Substitutions in a minibinder against UPF0102 protein E2O51_02300

The starting design was an 84-residue helical minibinder that lay with its first helix along the target, a Gammaproteobacteria sequence covering all or one domain of UPF0102 protein E2O51_02300. All structures and binding outcomes here came from computational prediction, and none was measured.

Target sequence: MTRQASGHSWEAVARDYLQTRGLRILKQRYRCRLGELDLVCSDGATIVIVEVRARKKGSLASAIESVDRKKRRKIIMATQHLLMCNPQWNTQPLRFDVFAVSDIDTTTPQFQWMQNAFDAD

Starting binder: SEEELRRMFRRALKFLRDLLEFLLENDDDEIDEDEIEILIEAAERLIELRRRFADSPPPEYQEAFDRFEEFLEKLSNGSPFPFQ

Predicted structure:
């Protein structure tokens, strides 16, 4: 997520979308010294960490470019901290997804949910 | 279960190793107290999980814990940053 000041509408949109697709929301906007997580969800037994990325219409950047190596490292570190602090989740499988929102300055934003967008290893 | 316990142990080991690498990567900055507390918690969790196994610890566990103890020793001796 490149938007910092409000952090509200696109994460909420992603949350609502994912809930209609069967995910359960466990935490929102988890923060620690090591990084932050937009959405912490479950898909059955699997813990799903979802990074929300919002972009304006006409952007040429790809979804892969939007979550670079430094960002992935911070997401992974924050996730490790989350699991240490929540042992009930630390026994379950883990997955990292990206939820991309494009055309955010229009009345018809577009969504792309990329499951297993990157690995922790 | 045993599978769940091994998963937790593997994650705790990985977290300690990743955290040590992360904290040592930035030699220019002083490690802040909150980060050190997270490191200590990660080590304590790993020790707790280790005690649940009868087997000898894998080499990766011993190496990571030795490095963690060395790091803390250098920090307590007044070194501003016990980096390598």
């Amino acid at each position: 997520m490149t938007r910092q000041a409000s952090g509200h509408s696109w994460e909420a949109v992603a949350r609502d979308y994912l809930q209609t697709r069967g995910l359960r929301i466990l935490k929102q906007r988890y923060r620690c010294r090591l990084g932050e997580l937009d959405l912490v969800c479950s898909d059955g037994a699997t813990i799903v960490i979802v990074e929300v990325r919002a972009r304006k219409k006409g952007s040429l950047a790809s979804a892969i470019e939007s979550v670079d190596r430094k960002k992935r490292r911070k997401i992974i570190m924050a996730t490790q901290h989350l699991l240490m602090c929540n042992p009930q989740w630390n026994t379950q499988p883990l997955r990292f997804d990206v939820f991309a929102v494009s055309d955010i300055d229009t009345t018809t934003p577009q969504f792309q949910w990329m499951q297993n967008a990157f690995d922790a290893d | 279960s045993e599978e769940e316990l091994r998963r937790m142990f593997r994650r705790a080991l990985k977290f300690l190793r990743d955290l040590l690498e992360f904290l040592l990567e930035n030699d220019d900055d002083e490690i802040d107290e909150d980060e050190i507390e997270i490191l200590i918690e990660a080590a304590e969790r790993l020790i707790e999980l280790r005690r649940r196994f009868a087997d000898s610890p894998p080499p990766e566990y011993q190496e990571a814990f030795d490095r963690f103890e060395e790091f803390l020793e250098k920090l307590s001796n007044g070194s501003p940053f016990p980096f390598q």

At one end of that helix, binder Glu4, Arg7, Met8 and Arg11 met the target's stretch from Asn90 to Pro93. Further along, binder Phe15, Asp18, Leu19, Phe22 and Glu25 followed a target helix bearing Arg73, Met77, Gln80, His81 and Met84. The binder's next loop and second helix covered the target loop carrying Arg33 and Leu34.

In round 1, Glu41 to Leu and Arg45 to Trp in the binder were expected to lower affinity sharply. On the second helix, Glu41 had rested against target Met84, while Arg45 only grazed it. Hydrophobic side chains might seem suited to a methionine, but no reliable complex emerged. Trading exposed charges for greasy bulk may have disturbed this edge of the interface.

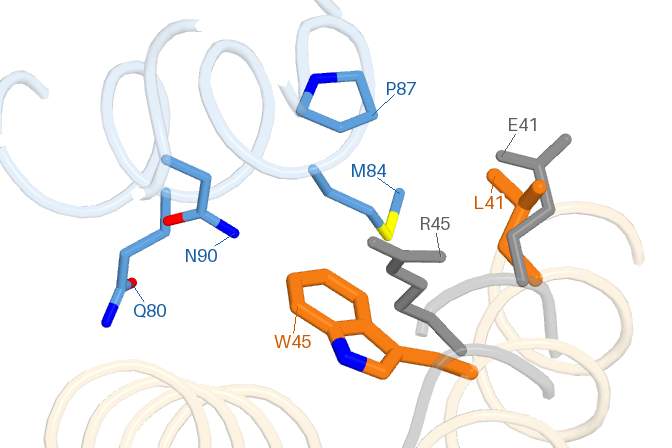
Arg45 to Trp and Glu41 to Leu, overlaid on the earlier pose near target Met84 and Pro87, with old side chains gray, new ones orange and target residues blue. In every panel, a dashed line is a polar contact in that particular model; the text counts only contacts that most of the models share.

In round 2, Met8 to Tyr, Asp18 to His and Asp34 to Met greatly reduced predicted binding. Met8 had lain against target Asn90 and Thr91, Asp18 had hydrogen-bonded to target Gln80, and Asp34 had touched target Arg33. The variant could not be placed with confidence, leaving it unclear whether the new rings or the lost acids were responsible.

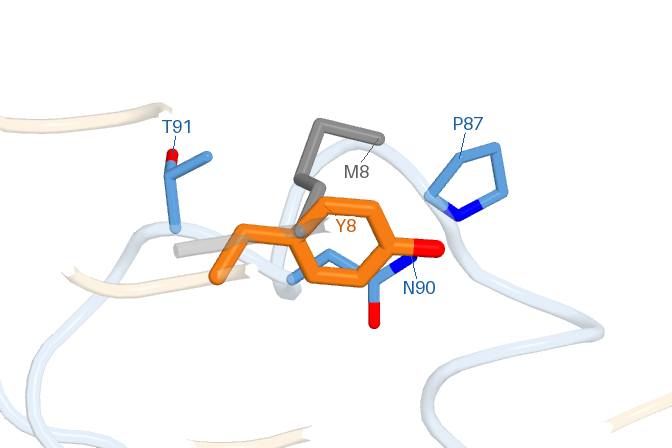
Met8 to Tyr beside target Pro87, Asn90 and Thr91.

Round 3 tried Lys14 to Ile and Leu19 to Glu, and the running best remained by far the better predicted binder. Lys14 had only skirted target Gln80, Ala120 and Asp121, whereas Leu19 had nestled against target Leu34 and Met77. No dependable pose was found, plausibly because a carboxylate is costly to bury among hydrophobic side chains.

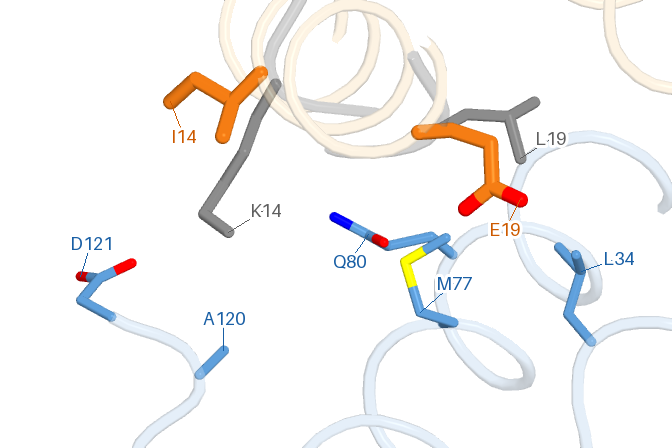
Leu19 to Glu and Lys14 to Ile, overlaid on the earlier pose near target Leu34, Met77 and Gln80.

With Arg11 to Glu, Asp18 to Glu and Ala42 to Val in round 4, modelled engagement with the target faded badly. Arg11 had leaned on target Leu83 and hydrogen-bonded to the backbone of target Asn90 and Gln92. Glutamate cannot donate such bonds, which may explain why the pose became uncertain. The longer acid facing target Gln80 and the larger side chain near target Met84 could also have contributed.

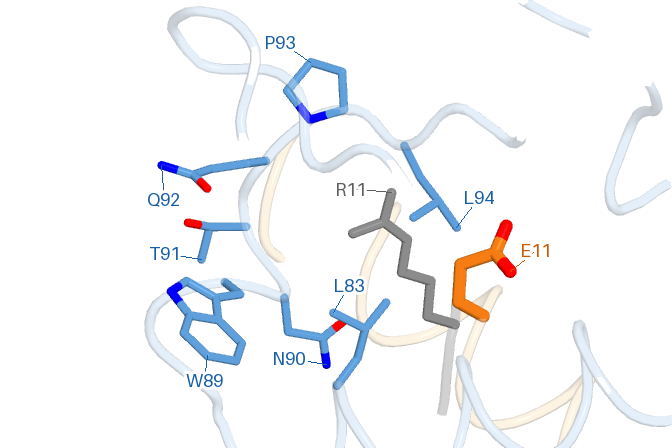
Arg11 to Glu, overlaid on the earlier pose near target Leu83, Asn90 and Gln92.

The round 5 variant, Arg11 to Lys, Phe15 to Ile and Glu41 to Arg, was predicted to be strongly affinity-lowering. Phe15 had sat among target Leu34, Gln80, His81 and Met84. Isoleucine lacks its broad ring, lysine lacks arginine's forked hydrogen-bonding tip, and position 41 reversed its charge. Any of these could account for the absence of a convincing complex.

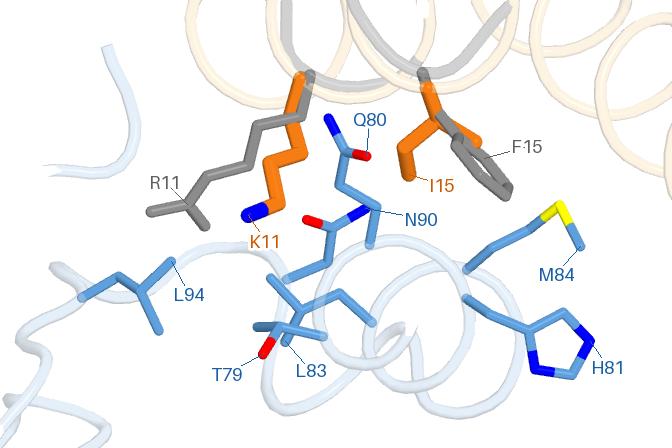
Arg11 to Lys and Phe15 to Ile, overlaid on the earlier pose near target Gln80, Met84 and Asn90.

Round 6 changed Glu21 to Asp, Glu35 to Gln and Ile38 to Leu, and the outcome was a steep decline in predicted binding. Gln35 now scarcely reached target Arg33, and Leu38 kept target Leu34 and His81 but let go of Arg33. New backbone-involving hydrogen bonds, from Asp21 to target Arg73 and from binder Arg45 to target Met84, did not compensate. Looser coverage of Arg33 was a possible cause.

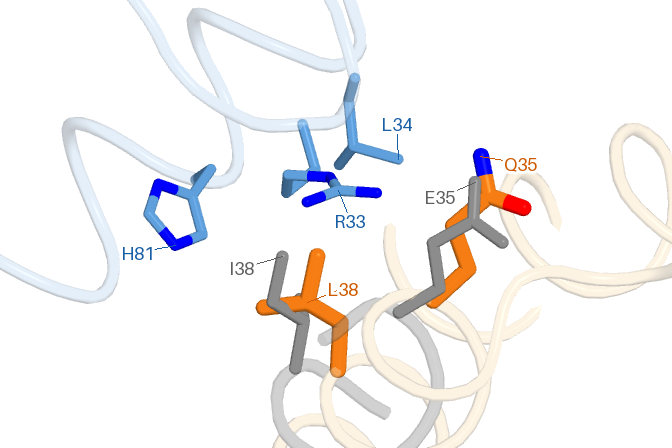
Ile38 to Leu and Glu35 to Gln beside target Arg33, Leu34 and His81.

In round 7, Glu4 to Gln, Arg11 to Leu and Glu25 to Asp were expected to weaken affinity severely. Glu4 had touched target Thr91, and Glu25 had formed a salt bridge with target Arg73. No trustworthy pose remained. Leucine could not supply Arg11's hydrogen bonds, and the shorter aspartate may have struggled to reach Arg73.

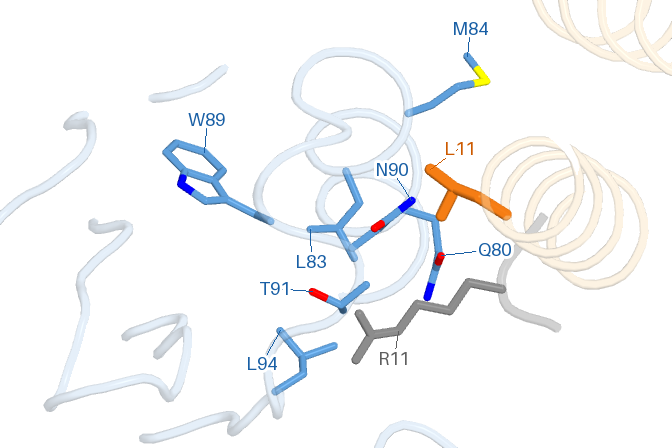
Arg11 to Leu beside target Leu83, Trp89 and Asn90.

In round 8, Arg7 to Ile, Met8 to Arg and Phe22 to Trp raised predicted binding, and the variant became the running best. Ile7 stayed against target Thr91 but gave up the old backbone hydrogen bond there, along with contact to target Gln92 and Pro93. Arg8 kept Thr91 and exchanged target Asn90 for Pro87, hydrogen-bonding to its backbone. Trp22 lay on target Arg73 and Met77 without Phe22's contact to Leu34. An indole suits such long side chains, but the gain could not be assigned to one substitution.

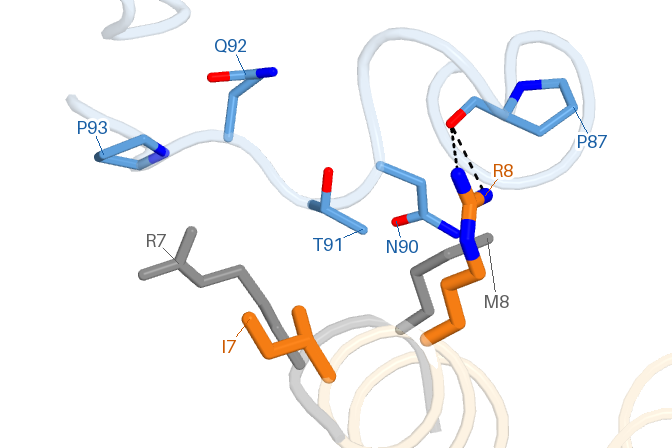
Met8 to Arg and Arg7 to Ile beside target Pro87, Thr91 and Pro93.

Round 9 introduced Phe15 to His and Glu41 to Tyr, and the running best was predicted to bind far better than this variant. Both positions had touched target Met84, and the new complex was too uncertain to read. Histidine kept a ring at position 15, but a smaller, polar one that probably suited target Leu34 and Met84 less well. Tyrosine's bulk was another possible cause.

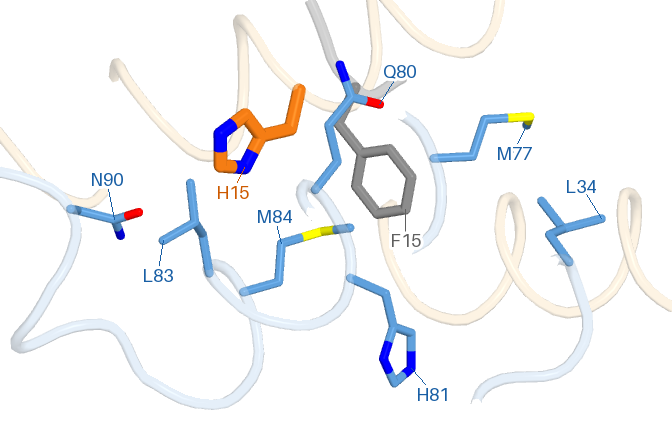
Phe15 to His among target Leu34, Gln80, His81 and Met84.

With Glu4 to Ala and Asp18 to Asn in round 10, modelled engagement intensified, and both were carried forward. Ala4 largely withdrew from target Thr91, while Asn18 preserved the hydrogen bond to target Gln80. A neutral amide can both donate and accept, and may be cheaper to bury than an acid. Binder Trp22 gained target Lys70, although binder Arg8, Leu19 and Glu41 lost their packing with target Pro87, Met77 and Met84, respectively. The contacts alone did not explain the gain.

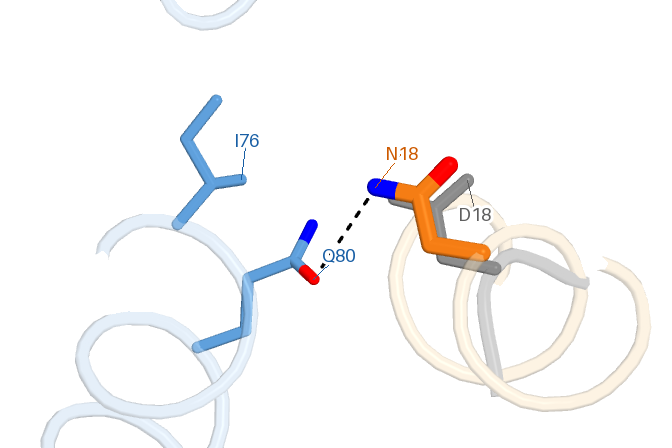
Asp18 to Asn beside target Ile76 and Gln80.

The round 11 variant, Ala4 to Arg, Arg8 to Glu and Glu35 to Leu, was predicted to be roughly affinity-preserving and was not kept. Arg4 added a hydrogen bond to target Thr91, Glu8 still touched that residue, and Leu35 settled against target Arg33. Meanwhile binder Trp22 lost target Lys70 and Lys74, and binder Asp34 lost a salt bridge that the running best made with Arg33. Gains and losses may have cancelled.

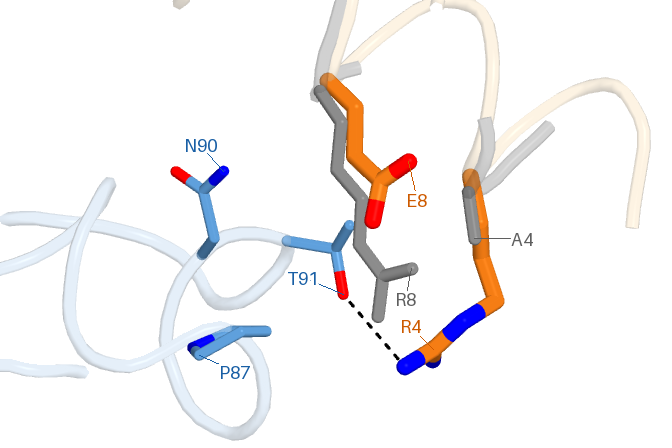
Arg8 to Glu and Ala4 to Arg beside target Pro87, Asn90 and Thr91.

Round 12 changed Asp34 to Ala, Glu35 to Phe and Arg45 to Asn, and the resulting improvement in predicted binding made this the running best. Ala34 still touched target Arg33 without the salt bridge, and Asn45 maintained contact with target Met84. Phe35 placed a hydrophobic ring against target Leu34, which the glutamate had only brushed. Binder Glu30, itself unchanged, gained a backbone hydrogen bond to Arg33 and salt bridges with target Lys70 and Lys74. Both the new packing and these loop contacts plausibly helped.

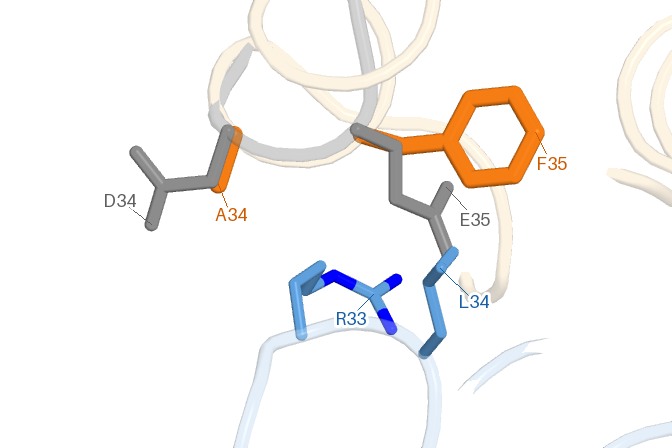
Glu35 to Phe and Asp34 to Ala beside target Arg33 and Leu34.

In round 13, Glu21 to Asp, Leu24 to Glu and Leu72 to Met were expected to leave affinity about intact, and were not adopted. Either acid at position 21 only grazed target Arg73, and the other positions had no sustained target contact before or after. This suggested that Glu21 to Asp had not driven the decline in round 6.

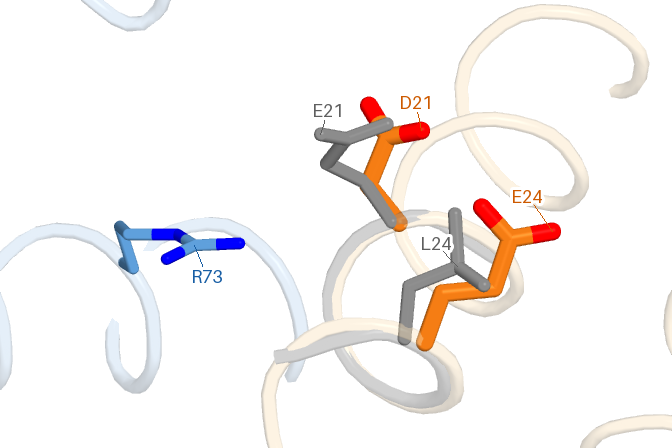
Glu21 to Asp and Leu24 to Glu, shown with target Arg73.

In round 14, Leu16 to Val, Leu24 to His and Glu30 to Ala lowered predicted binding. Ala30 retained the backbone hydrogen bond to target Arg33 but could not pair with target Lys70 and Lys74, and new contact between binder Ala4 and target Thr91 did not make up the difference. The missing charge was the likeliest explanation, though positions 16 and 24, away from the target, could have affected the binder's fold.

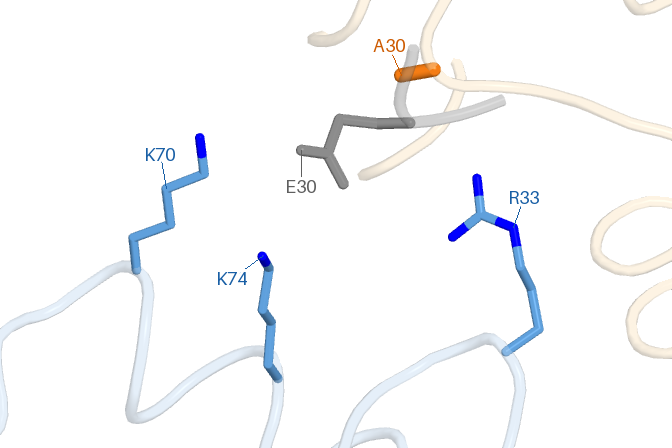
Glu30 to Ala beside target Arg33, Lys70 and Lys74.

Round 15 brought Asn18 to Leu, Leu19 to Glu and Glu30 to Pro, and the running best stayed far ahead in predicted affinity. No credible pose was obtained. The substitutions removed the hydrogen-bonding partner of target Gln80, put a charge where leucine had met target Leu34, and took away the acid facing target Lys70 and Lys74. Proline may also have distorted the binder's loop.

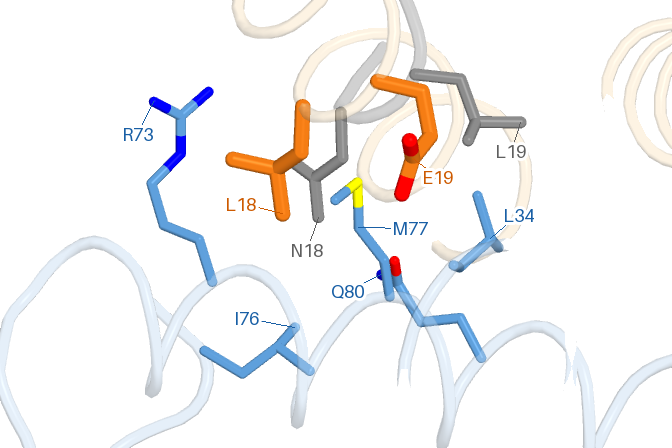
Leu19 to Glu and Asn18 to Leu, overlaid on the earlier pose near target Leu34, Met77 and Gln80.

With Arg11 to His, Lys14 to Pro and Glu30 to Gln in round 16, modelled engagement fell away sharply, leaving no reliable placement. Histidine was probably too short to copy Arg11's bonds to target Asn90 and Gln92, and glutamine could not form Glu30's salt bridges. Although Lys14 had hardly met the target, a proline there risked kinking the main binding helix.

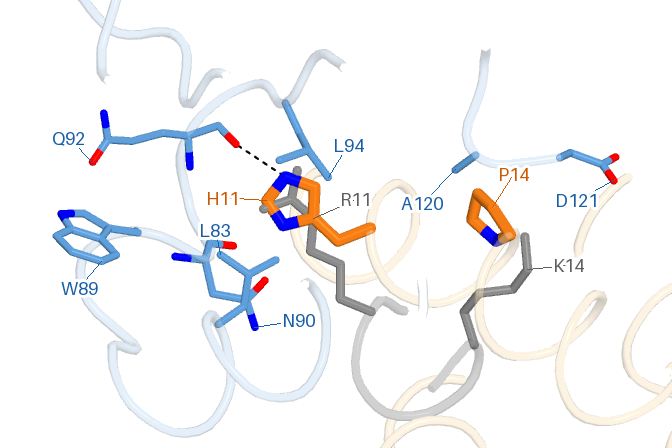
Arg11 to His and Lys14 to Pro near target Asn90, Gln92, Ala120 and Asp121.

The round 17 variant, Arg52 to Gln and Ser76 to Lys, was predicted to be affinity-lowering. Neither position, on the binder's second and third helices, had lasting contact with the target in either form. Binder Glu30 lost its salt bridge to target Lys74, while binder Arg8 gained target Pro87 and Asn90 and binder Asn18 gained target Met77. These mixed shifts offered no clear explanation.

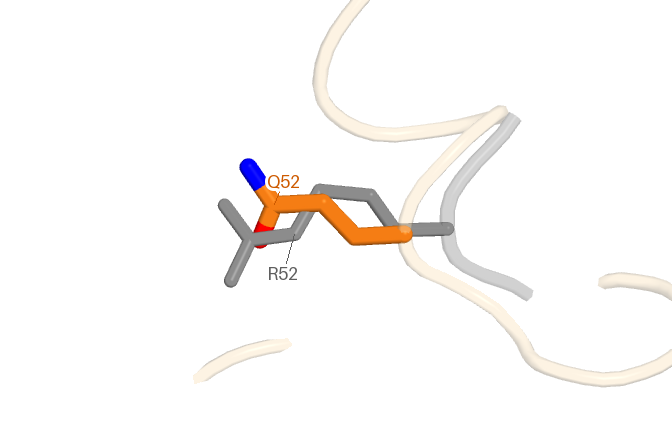
Arg52 to Gln, with no target residue close enough to be drawn.

Round 18 changed Arg11 to Glu, Asn18 to Leu and Asn45 to Arg, and the outcome was a large drop in predicted binding. Glu11 abandoned the backbone of target Asn90 and Gln92 and bonded to target Gln80, which Leu18 now only brushed. Arg45 left target Met84 and just reached Pro87, while binder Glu41 regained Met84. Binder Trp22 lost target Lys70, and binder Glu30 lost its salt bridges, suggesting that the disruption had spread along the interface.

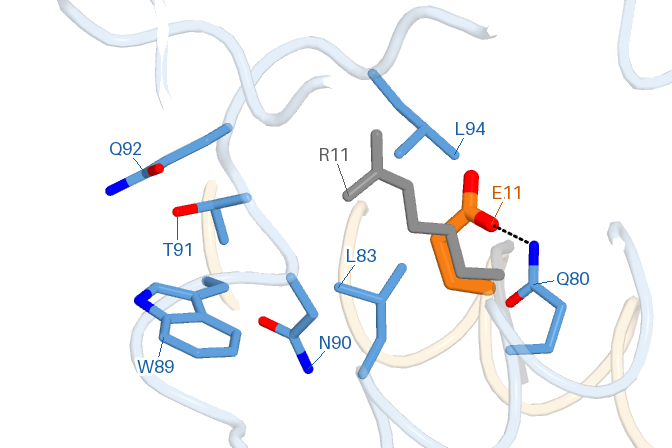
Arg11 to Glu beside target Gln80, Asn90 and Gln92.

In round 19, Arg11 to Tyr, Phe15 to Gln and Asp32 to Thr were expected to cut affinity heavily. The complex could not be modelled with confidence. Tyrosine probably could not reproduce Arg11's backbone bonds, glutamine put a polar group in Phe15's partly hydrophobic seat, and threonine lacked the charge for Asp32's salt bridge with target Arg33.

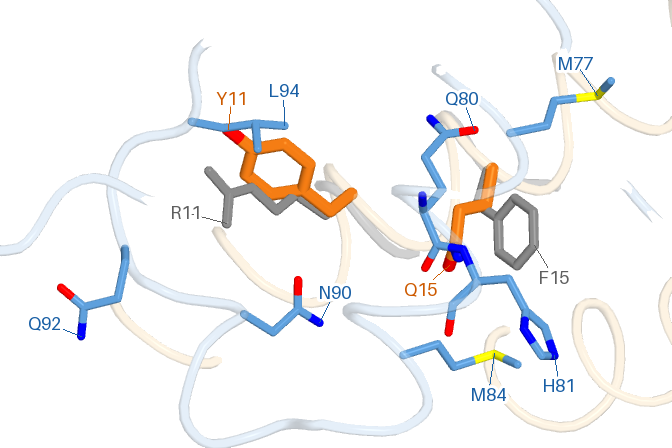
Arg11 to Tyr and Phe15 to Gln, overlaid on the earlier pose near target Gln80, Met84 and Asn90.

The best design overall came from round 12. It had a confidently modelled interface and was predicted to bind far better than the start. It carried Glu4 to Ala, Arg7 to Ile, Met8 to Arg, Asp18 to Asn, Phe22 to Trp, Asp34 to Ala, Glu35 to Phe and Arg45 to Asn.

Final binder: SEEALRIRFRRALKFLRNLLEWLLENDDDEIDEAFIEILIEAAENLIELRRRFADSPPPEYQEAFDRFEEFLEKLSNGSPFPFQ

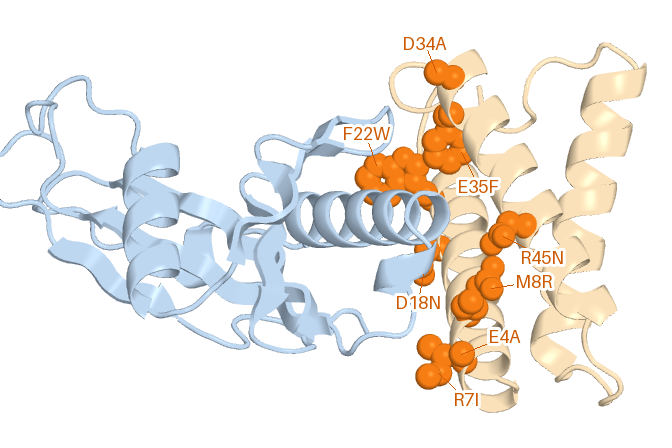
The final complex, with the target pale blue, the binder pale orange and side chains differing from the start as orange spheres.

Since substitutions always came in groups, the preferences at single positions remained inferences. On the binder's first helix, the predictions favored Arg11 for the backbone of target Asn90 and Gln92, Phe15 amid target Leu34, Gln80, His81 and Met84, and hydrophobic Leu19 against Leu34. Every variant replacing one of these fared far worse. They also favored a short hydrogen-bonding side chain, Asn18, facing target Gln80, and the broad ring of Trp22 across target Lys70, Arg73, Lys74 and Met77.

Around that core, the predictions favored acids opposite the target's positive charges: binder Glu25 at Arg73, Glu30 at Lys70 and Lys74, and Asp32 at Arg33. Binder Phe35 and Ile38 supplied hydrophobic cover for target Leu34, while positions 4, 7 and 8 near target Thr91 appeared more forgiving. The predictions argued against replacing Arg11 or Phe15, even conservatively, and against a charge at position 19, leucine at 18, large replacements at 41, removing the acid at 30, or proline within the first helix.